# Side-chain substitutions in an antibody against thioredoxin

The target is thioredoxin from Planctomycetia: MTRGPGTCPASLPRSASVESVPLSSSPANTQPTEADSGPALVYADDSNFDEVVLQAKGPVLVDFYADWCGPCQQLAPVLERVSQDLTEGRIVKVNVDQNPQLAARYNIQALPTLLVFVDGQVVQKAMGMQSEQEIRSLLQ

The starting antibody Fv, with each chain numbered sequentially: VH: EVQLQQSGPELVKPGASVKISCKASGYTFTDHAMNWVKQSHGKNLEWIGLITTSKGTTRYNQKFKGKATLTVDKSSRTAYMELLSLTSEDSAVYYCARLGSVGSAMAVWGAGTTVTVSS VL: DIQMTQTTSSLSASLGDRVTISCRASQDISDYLHWYQQKPDGTVNLLIFYADELQSGVPSRFSGSGSGTDYSLTISNLEQEDIATYFCQQSLLFPWTFGGGTKLEIK

This is the structural model for those sequences.
């Protein structure tokens, strides 16, 4: 049973065959943000997650997503809009198909899953489609 | 195993302050944020706020801004809450509670610290 | 703030009974709903998180259900140790808020 409205299972059922359509508009290996404020929206993988999420200053909202997930596709432009005027914090996107170890580490069972990190600690979790107002509240 | 040991009961006068402690054991202190919860009249639970134990960043329920101050001491694996300008309405049991691994659920609770404000 | 309502403040049942405790949110909380048990001595345990996931070490006679604004905790085969007050709590939006509690007694 998927959790929350507008969610996908984090892994596809064994009997379901879904052709992966690469809808990525951003590179999988992002340019890691060093210790400064950096870009407000970045993509993370196993190699840069510690730097861009766990060691980041301010709150970090991490969107665990997959390219085939409709609600994830609907959430993406909302995250882009929020990122454009963030005064504090960062949005990080993690593709669960490309980063299964990160998805397992945080027990991601439904997509999208939003985790809020502060000082490297998960302090809040939201699942499924979120409104722009809800996303801004998670970052406060 | 995982335990949160809270300081003992406090009897304080109106207008004073009190600082209560929550010592953690059985896990890596800096991996999990600490919450504080107020229970009034043995019934009503109110979330006061949370503090990250790695760097001490706080988030407060607006109702408790100016009333409660959350801090941590990593070397002693202890979280603290200071209550300021006490009134009789601050008489309650105060719990510390640690987030679980997935966040947002308070998986481990202390036994509570009773604060009694009396003239 | 999201209000959490437990309309039943106390409930009496017999050993072996199936008991259901209800919780309603003032808005859709998308299964960000947790259940806690507070024993008479004040000890608080997490029972259920995210509406229906059982916390490790909690007996399987406890289960959670519901969605949207309406959630329930069910205790099947009630035992003496289940005498407690049960609270729901939402974690969708800060500030996190609790229901008023439902005290369960064995008659």
């Amino acid at each position: 049973m998927t959790r929350g409205p507008g969610t996908c299972p984090a892994s596809l059922p064994r009997s379901a065959s879904v052709e992966s359509v690469p809808l990525s508009s951003s590179p999988a290996n992002t340019q890691p943000t060093e210790a400064d404020s950096g870009p407000a929206l970045v993509y993370a993988d196993d190699s840069n997650f510690d730097e861009v999420v766990l060691q980041a200053k301010g709150p970090v909202l991490v969107d665990f997503y997959a390219d085939w997930c409709g609600p994830c596709q609907q959430l993406a432009p909302v995250l882009e809009r929020v990122s454009q005027d963030l005064t504090e914090g960062r949005i990080v996107k993690v593709n669960v198909d490309q980063n299964p170890q990160l998805a397992a580490r945080y027990n991601i069972q439904a997509l999208p899953t939003l985790l809020v990190f502060v000082d490297g600690q998960v302090v809040q979790k939201a699942m499924g489609m979120q409104s722009e107002q809800e996303i801004r509240s998670l970052l406060q | 195993e995982v335990q949160l040991q809270q300081s003992g009961p406090e009897l304080v006068k109106p207008g004073a302050s009190v600082k209560i402690s929550c010592k953690a054991s059985g896990y890596t202190f800096t991996d999990h944020a600490m919450n504080w919860v107020k229970q009034s009249h043995g019934k009503n639970l109110e979330w006061i706020g949370l503090i990250t134990t790695s760097k001490g960043t706080t988030r407060y329920n607006q109702k408790f801004k100016g009333k409660a101050t959350l801090t941590v001491d990593k070397s002693s694996r202890t979280a603290y809450m200071e209550l300021l300008s006490l009134t009789s309405e601050d008489s309650a049991v105060y719990y510390c509670a640690r987030l679980g691994s997935v966040g947002s659920a308070m998986a481990v609770w202390g036994a509570g610290t009773t604060v009694t404000v009396s003239s | 703030d999201i209000q959490m309502t437990q309309t039943t403040s106390s409930l009496s049942a017999s050993l072996g009974d199936r008991v259901t405790i209800s919780c309603r949110a003032s808005q859709d909380i998308s299964d960000y709903l947790h259940w806690y048990q507070q024993k008479p001595d004040g000890t608080v345990n997490l029972l259920i998180f995210y509406a229906d996931e059982l916390q490790s070490g909690v007996p399987s006679r406890f289960s959670g259900s519901g969605s949207g604004t309406d959630y329930s905790l069910t205790i099947s085969n009630l035992e003496q140790e289940d005498i407690a007050t049960y609270f729901c709590q939402q974690s969708l939006l800060f500030p996190w808020t609790f229901g008023g509690g439902t005290k369960l007694e064995i008659k």

All structures and binding outcomes here are computed predictions, not measurements.

## 1. Heavy Thr52 to Leu

In CDR-H2, heavy Thr52 packs against target Val118 and Asp119 and hydrogen-bonds to the aspartate. With Leu, the predicted interaction suffers relative to the baseline, our starting design. The mutant has no reliable pose, but losing the hydroxyl that serves Asp119 is a plausible cause.

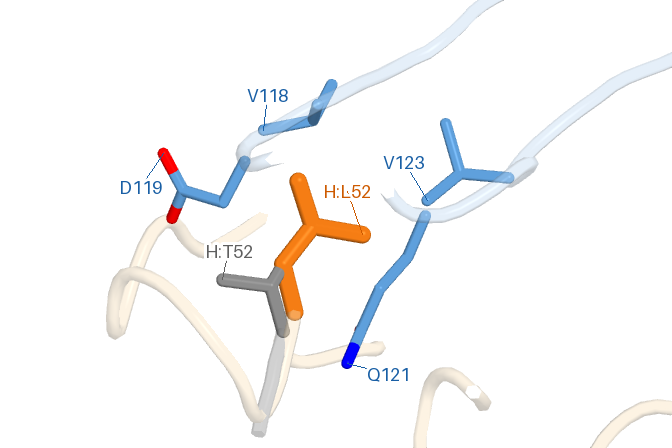
Heavy Thr52 (gray) to Leu (orange), overlaid on the baseline pose, with target Val118, Asp119, Gln121 and Val123 (blue). Dashes in these pictures mark polar contacts in a single prediction; the text goes by what most predictions agree on, which may be fewer bonds.

## 2. Heavy Leu99 to Val

Heavy Leu99, in CDR-H3, rests against Val123 on a target strand. Compared with the baseline, the Val mutant is predicted to bind more weakly. Its placement is uncertain; perhaps a shorter side chain, branching nearer the backbone, fits poorly.

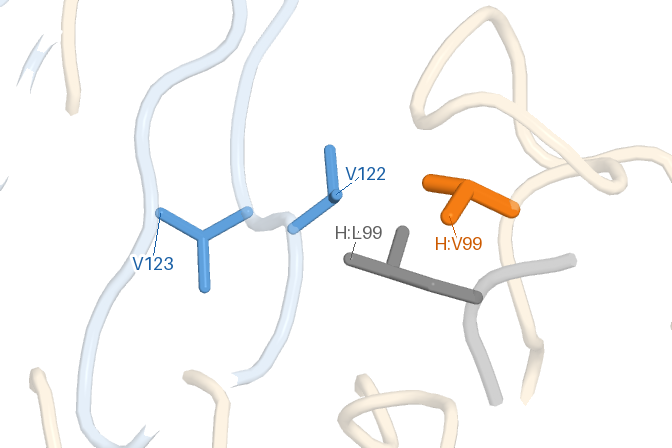
Heavy Leu99 to Val, with target Val122 and Val123.

## 3. Heavy Asp31 to Ser

Heavy Asp31, in CDR-H1, only grazes target Gln121. Substituting Ser likely disfavors complex formation in the model. No dependable pose emerges, and so marginal an original contact does not explain the loss.

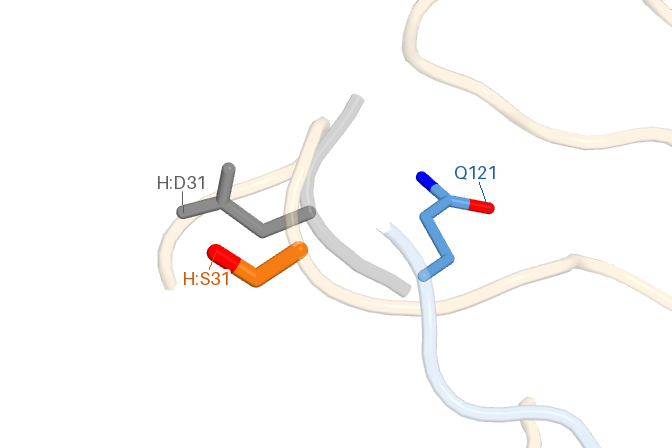
Heavy Asp31 to Ser, with target Gln121.

## 4. Heavy Asp31 to Phe

The same aspartate at the edge of target Gln121 becomes a large aromatic residue. Here Phe lowers predicted binding. The pose is again unresolved, though removing the negative charge is something both substitutions share.

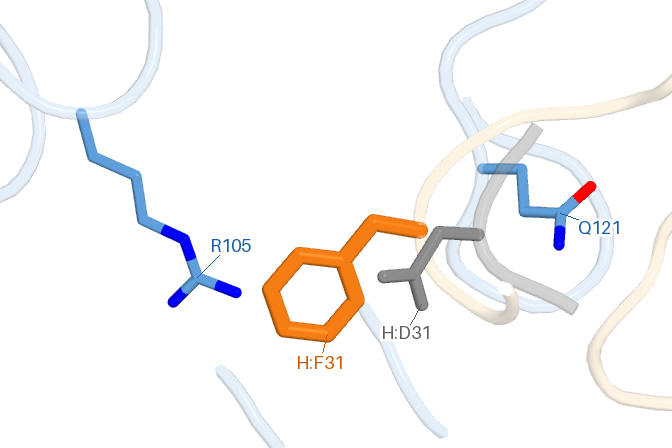
Heavy Asp31 to Phe, with target Arg105 and Gln121.

## 5. Heavy Lys55 to Thr

Heavy Lys55, in CDR-H2, lies against Asp119 in a target loop. The Thr mutant shows a loss of predicted affinity. It cannot be placed with confidence, but a long, positive side chain may suit this acidic neighbor better.

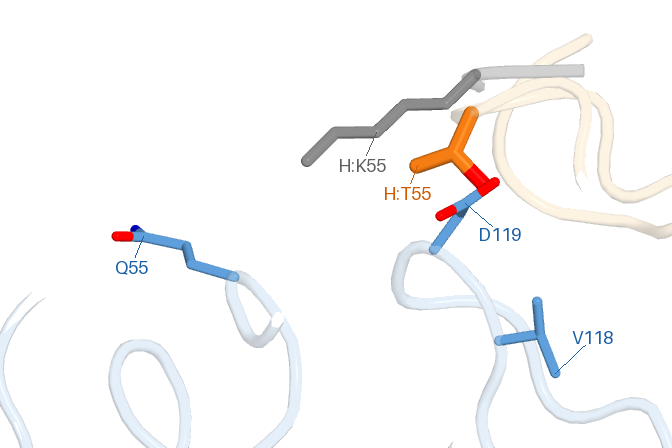
Heavy Lys55 to Thr, overlaid on the baseline pose, with target Gln55, Val118 and Asp119.

## 6. Heavy Thr53 to Leu

Heavy Thr53, in CDR-H2, hydrogen-bonds to target Gln121 through both backbone and side chain. The modelled interaction suffers with Leu. No trustworthy pose results; Leu offers no hydroxyl and may be too bulky here.

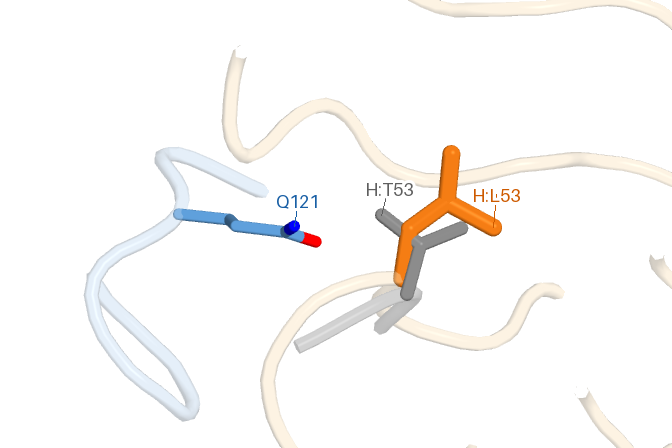
Heavy Thr53 to Leu, overlaid on the baseline pose, with target Gln121.

## 7. Heavy Asp31 to Tyr

We return to the aspartate that brushes target Gln121. Against the baseline, the Tyr mutant is expected to bind more weakly. Its pose is uncertain too. Small, aromatic and polar aromatic replacements all lose ground, suggesting a role for Asp in charge or loop shape that the contacts do not reveal.

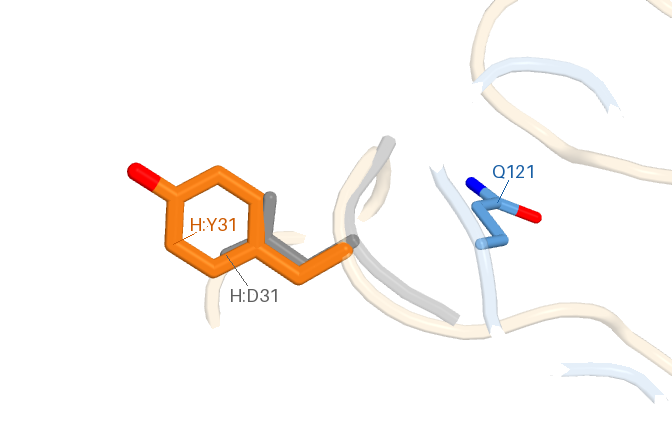
Heavy Asp31 to Tyr, with target Gln121.

## 8. Heavy Leu99 to Asn

Heavy Leu99, which packs on target Val123, becomes a polar residue of similar shape. This likely leaves predicted complex formation about unchanged, and the baseline keeps Leu. Asn makes only glancing contact with Val122 and Val123. Since Asn branches where Leu does and Val branches earlier, shape may matter more than hydrophobicity.

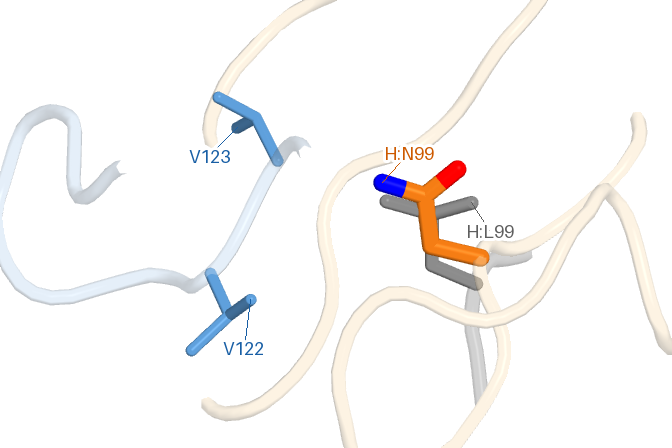
Heavy Leu99 to Asn, with target Val122 and Val123.

## 9. Light Tyr32 to Gln

In CDR-L1, light Tyr32 packs along target Lys125, Ala126 and Met127 and hydrogen-bonds to the backbone of Ala126 and Met127. Here Gln raises predicted binding greatly, and this mutant becomes the baseline.

Gln keeps only the packing on Ala126, so its own contacts do not explain the gain. Possibly a slimmer, flexible side chain lets neighboring residues settle better against the strand.

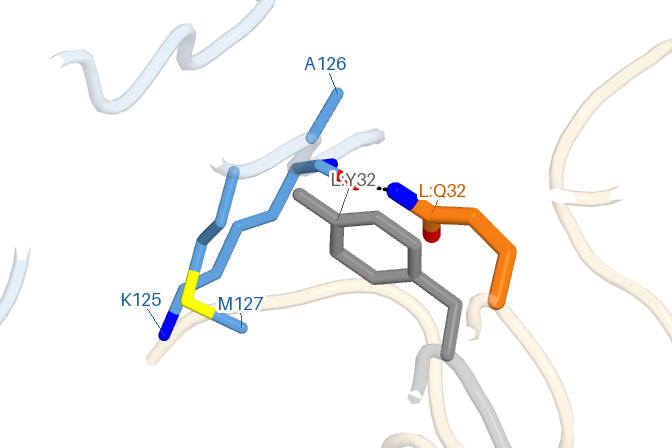
Light Tyr32 to Gln, with target Lys125, Ala126 and Met127.

## 10. Heavy Thr53 to Ser

Heavy Thr53, hydrogen-bonded to target Gln121, now loses its methyl group but keeps its hydroxyl. Predicted affinity falls below the new baseline. Ser preserves the hydrogen bonds, so these alone cannot account for the preference. Taken with the Leu result, this suggests that Thr's compact, branched shape helps position them.

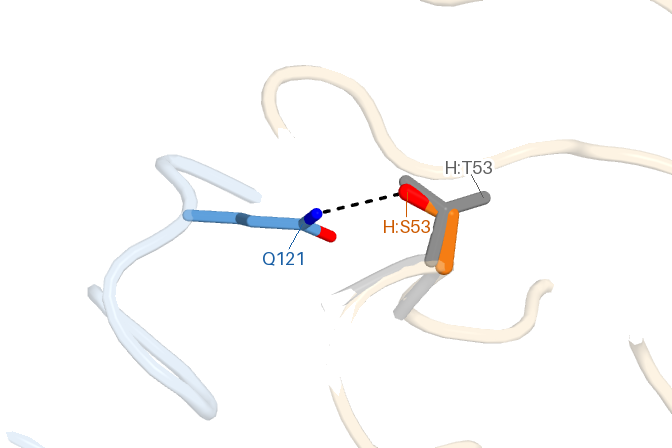
Heavy Thr53 to Ser, with target Gln121.

## 11. Heavy Ala33 to Trp

Heavy Ala33, in CDR-H1, uses its backbone to hydrogen-bond to target Gln121. With Trp, the predicted interaction suffers badly. No convincing pose is found. A backbone bond requires close approach, which the large indole ring probably obstructs.

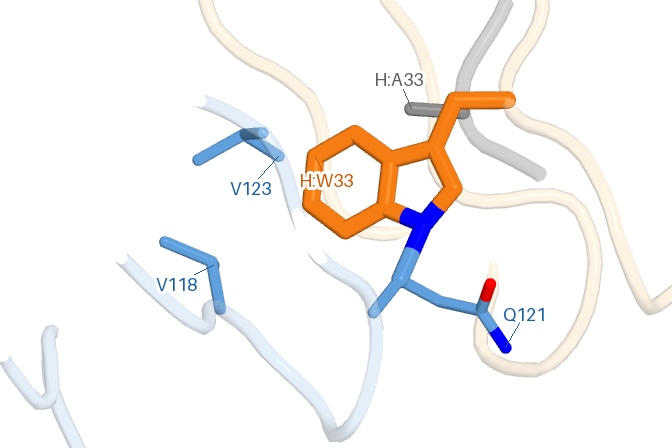
Heavy Ala33 to Trp, with target Val118, Gln121 and Val123.

## 12. Heavy Val102 to Gly

Heavy Val102, in CDR-H3, packs against Tyr106 on a target helix. Compared with the baseline, the Gly mutant is predicted to bind more tightly, and it is carried forward alongside light Gln32. Gly only skims Tyr106, Leu115 and Lys125. Removing the side chain may relieve crowding or let the loop bend more favorably.

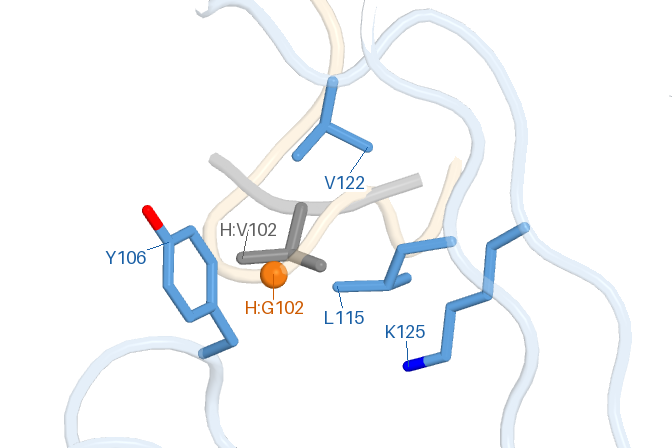
Heavy Val102 to Gly, with target Tyr106, Leu115, Val122 and Lys125.

## 13. Heavy Thr52 to Lys

Heavy Thr52 packs on target Val118 and Asp119 and hydrogen-bonds to the latter. Substituting Lys likely disfavors the modelled complex strongly. There is no reliable pose, despite the opposite charges of Lys and Asp119. As with Leu, a larger side chain probably cannot fit where a short hydroxyl-bearing one does.

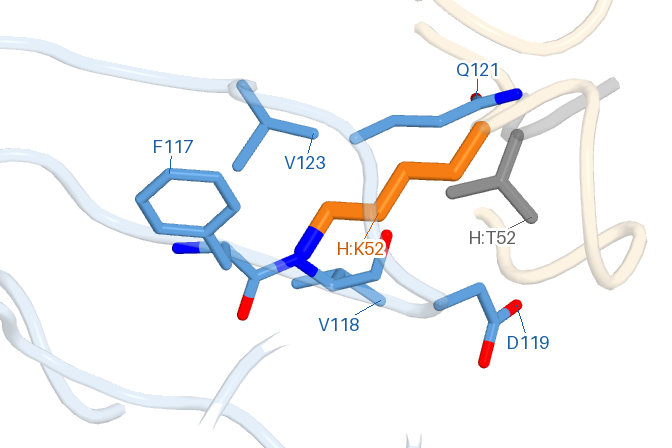
Heavy Thr52 to Lys, overlaid on the baseline pose, with target Phe117, Val118, Asp119, Gln121 and Val123.

## 14. Light Tyr50 to Arg

In the current baseline, light Tyr50 of CDR-L2 packs on target Lys125 and Met127 and hydrogen-bonds to the Lys125 backbone. Here Arg lowers predicted binding sharply. It retains the packing but loses the hydrogen bond and brings a positive charge close to Lys125, where repulsion probably adds to the cost.

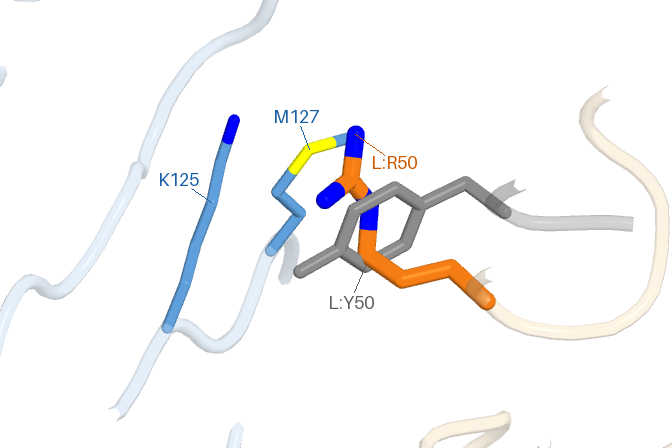
Light Tyr50 to Arg, with target Lys125 and Met127.

## 15. Heavy Leu99 to Val

Heavy Leu99 still packs on target Val123, and Val is now tested with light Gln32 and heavy Gly102 present. The mutant loses predicted affinity.

Val makes no consistent target contact. Heavy Ser104 gains a hydrogen bond to the target Lys125 backbone, while light Tyr50 loses its own and light Leu92 no longer packs on target Glu134. The shorter branched residue seems to shift the wider interface.

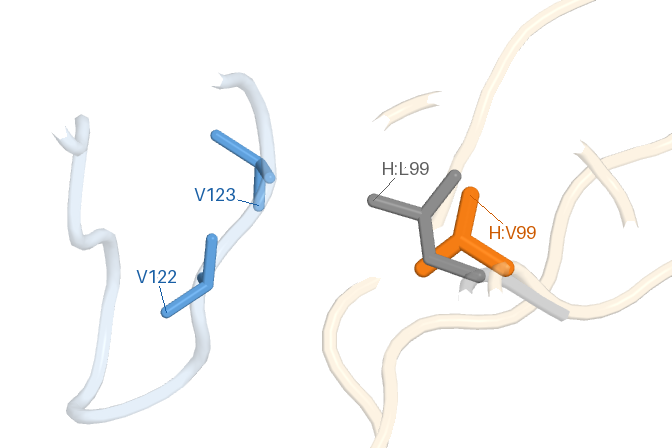
Heavy Leu99 to Val, with target Val122 and Val123.

## The resulting design

The best design combines light Tyr32 to Gln with heavy Val102 to Gly. It is predicted to bind far better than the start, with a confidently modelled interface.

Its sequence is: VH: EVQLQQSGPELVKPGASVKISCKASGYTFTDHAMNWVKQSHGKNLEWIGLITTSKGTTRYNQKFKGKATLTVDKSSRTAYMELLSLTSEDSAVYYCARLGSGGSAMAVWGAGTTVTVSS VL: DIQMTQTTSSLSASLGDRVTISCRASQDISDQLHWYQQKPDGTVNLLIFYADELQSGVPSRFSGSGSGTDYSLTISNLEQEDIATYFCQQSLLFPWTFGGGTKLEIK

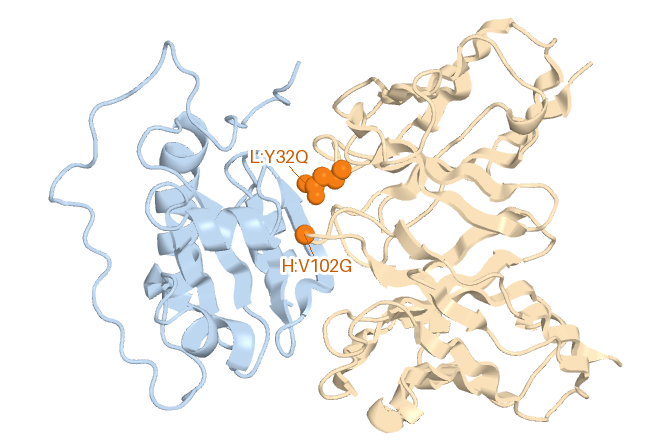
The final complex, with the target pale blue, the antibody pale orange and the substituted side chains as orange spheres.

## What this target wants

The predictions favor compact polar residues around target Val118, Asp119 and Gln121. Heavy Thr52, Ser54 and Thr57 hydrogen-bond to Asp119, with Lys55 alongside, while heavy Thr30, Ala33 and Thr53 engage Gln121. Thr is preferred at heavy 52 and 53, and Asp at heavy 31 despite its slight contact.

Target Val123 is covered by heavy Leu50 and Leu99, and position 99 tolerates similarly shaped Asn. The light chain follows the strand onward: Ser91, Leu92 and Phe94 meet Gln124, Tyr50 meets Lys125 and Met127, and Gln32 rests on Ala126. The modelled gains come from smaller residues, Gln at light 32 and Gly at heavy 102, so more contact is not automatically better.

The predictions argue against bulk at heavy 33, 52 and 53, Ser at heavy 53, Thr at heavy 55, Val at heavy 99, and positive charge at light 50, beside target Lys125.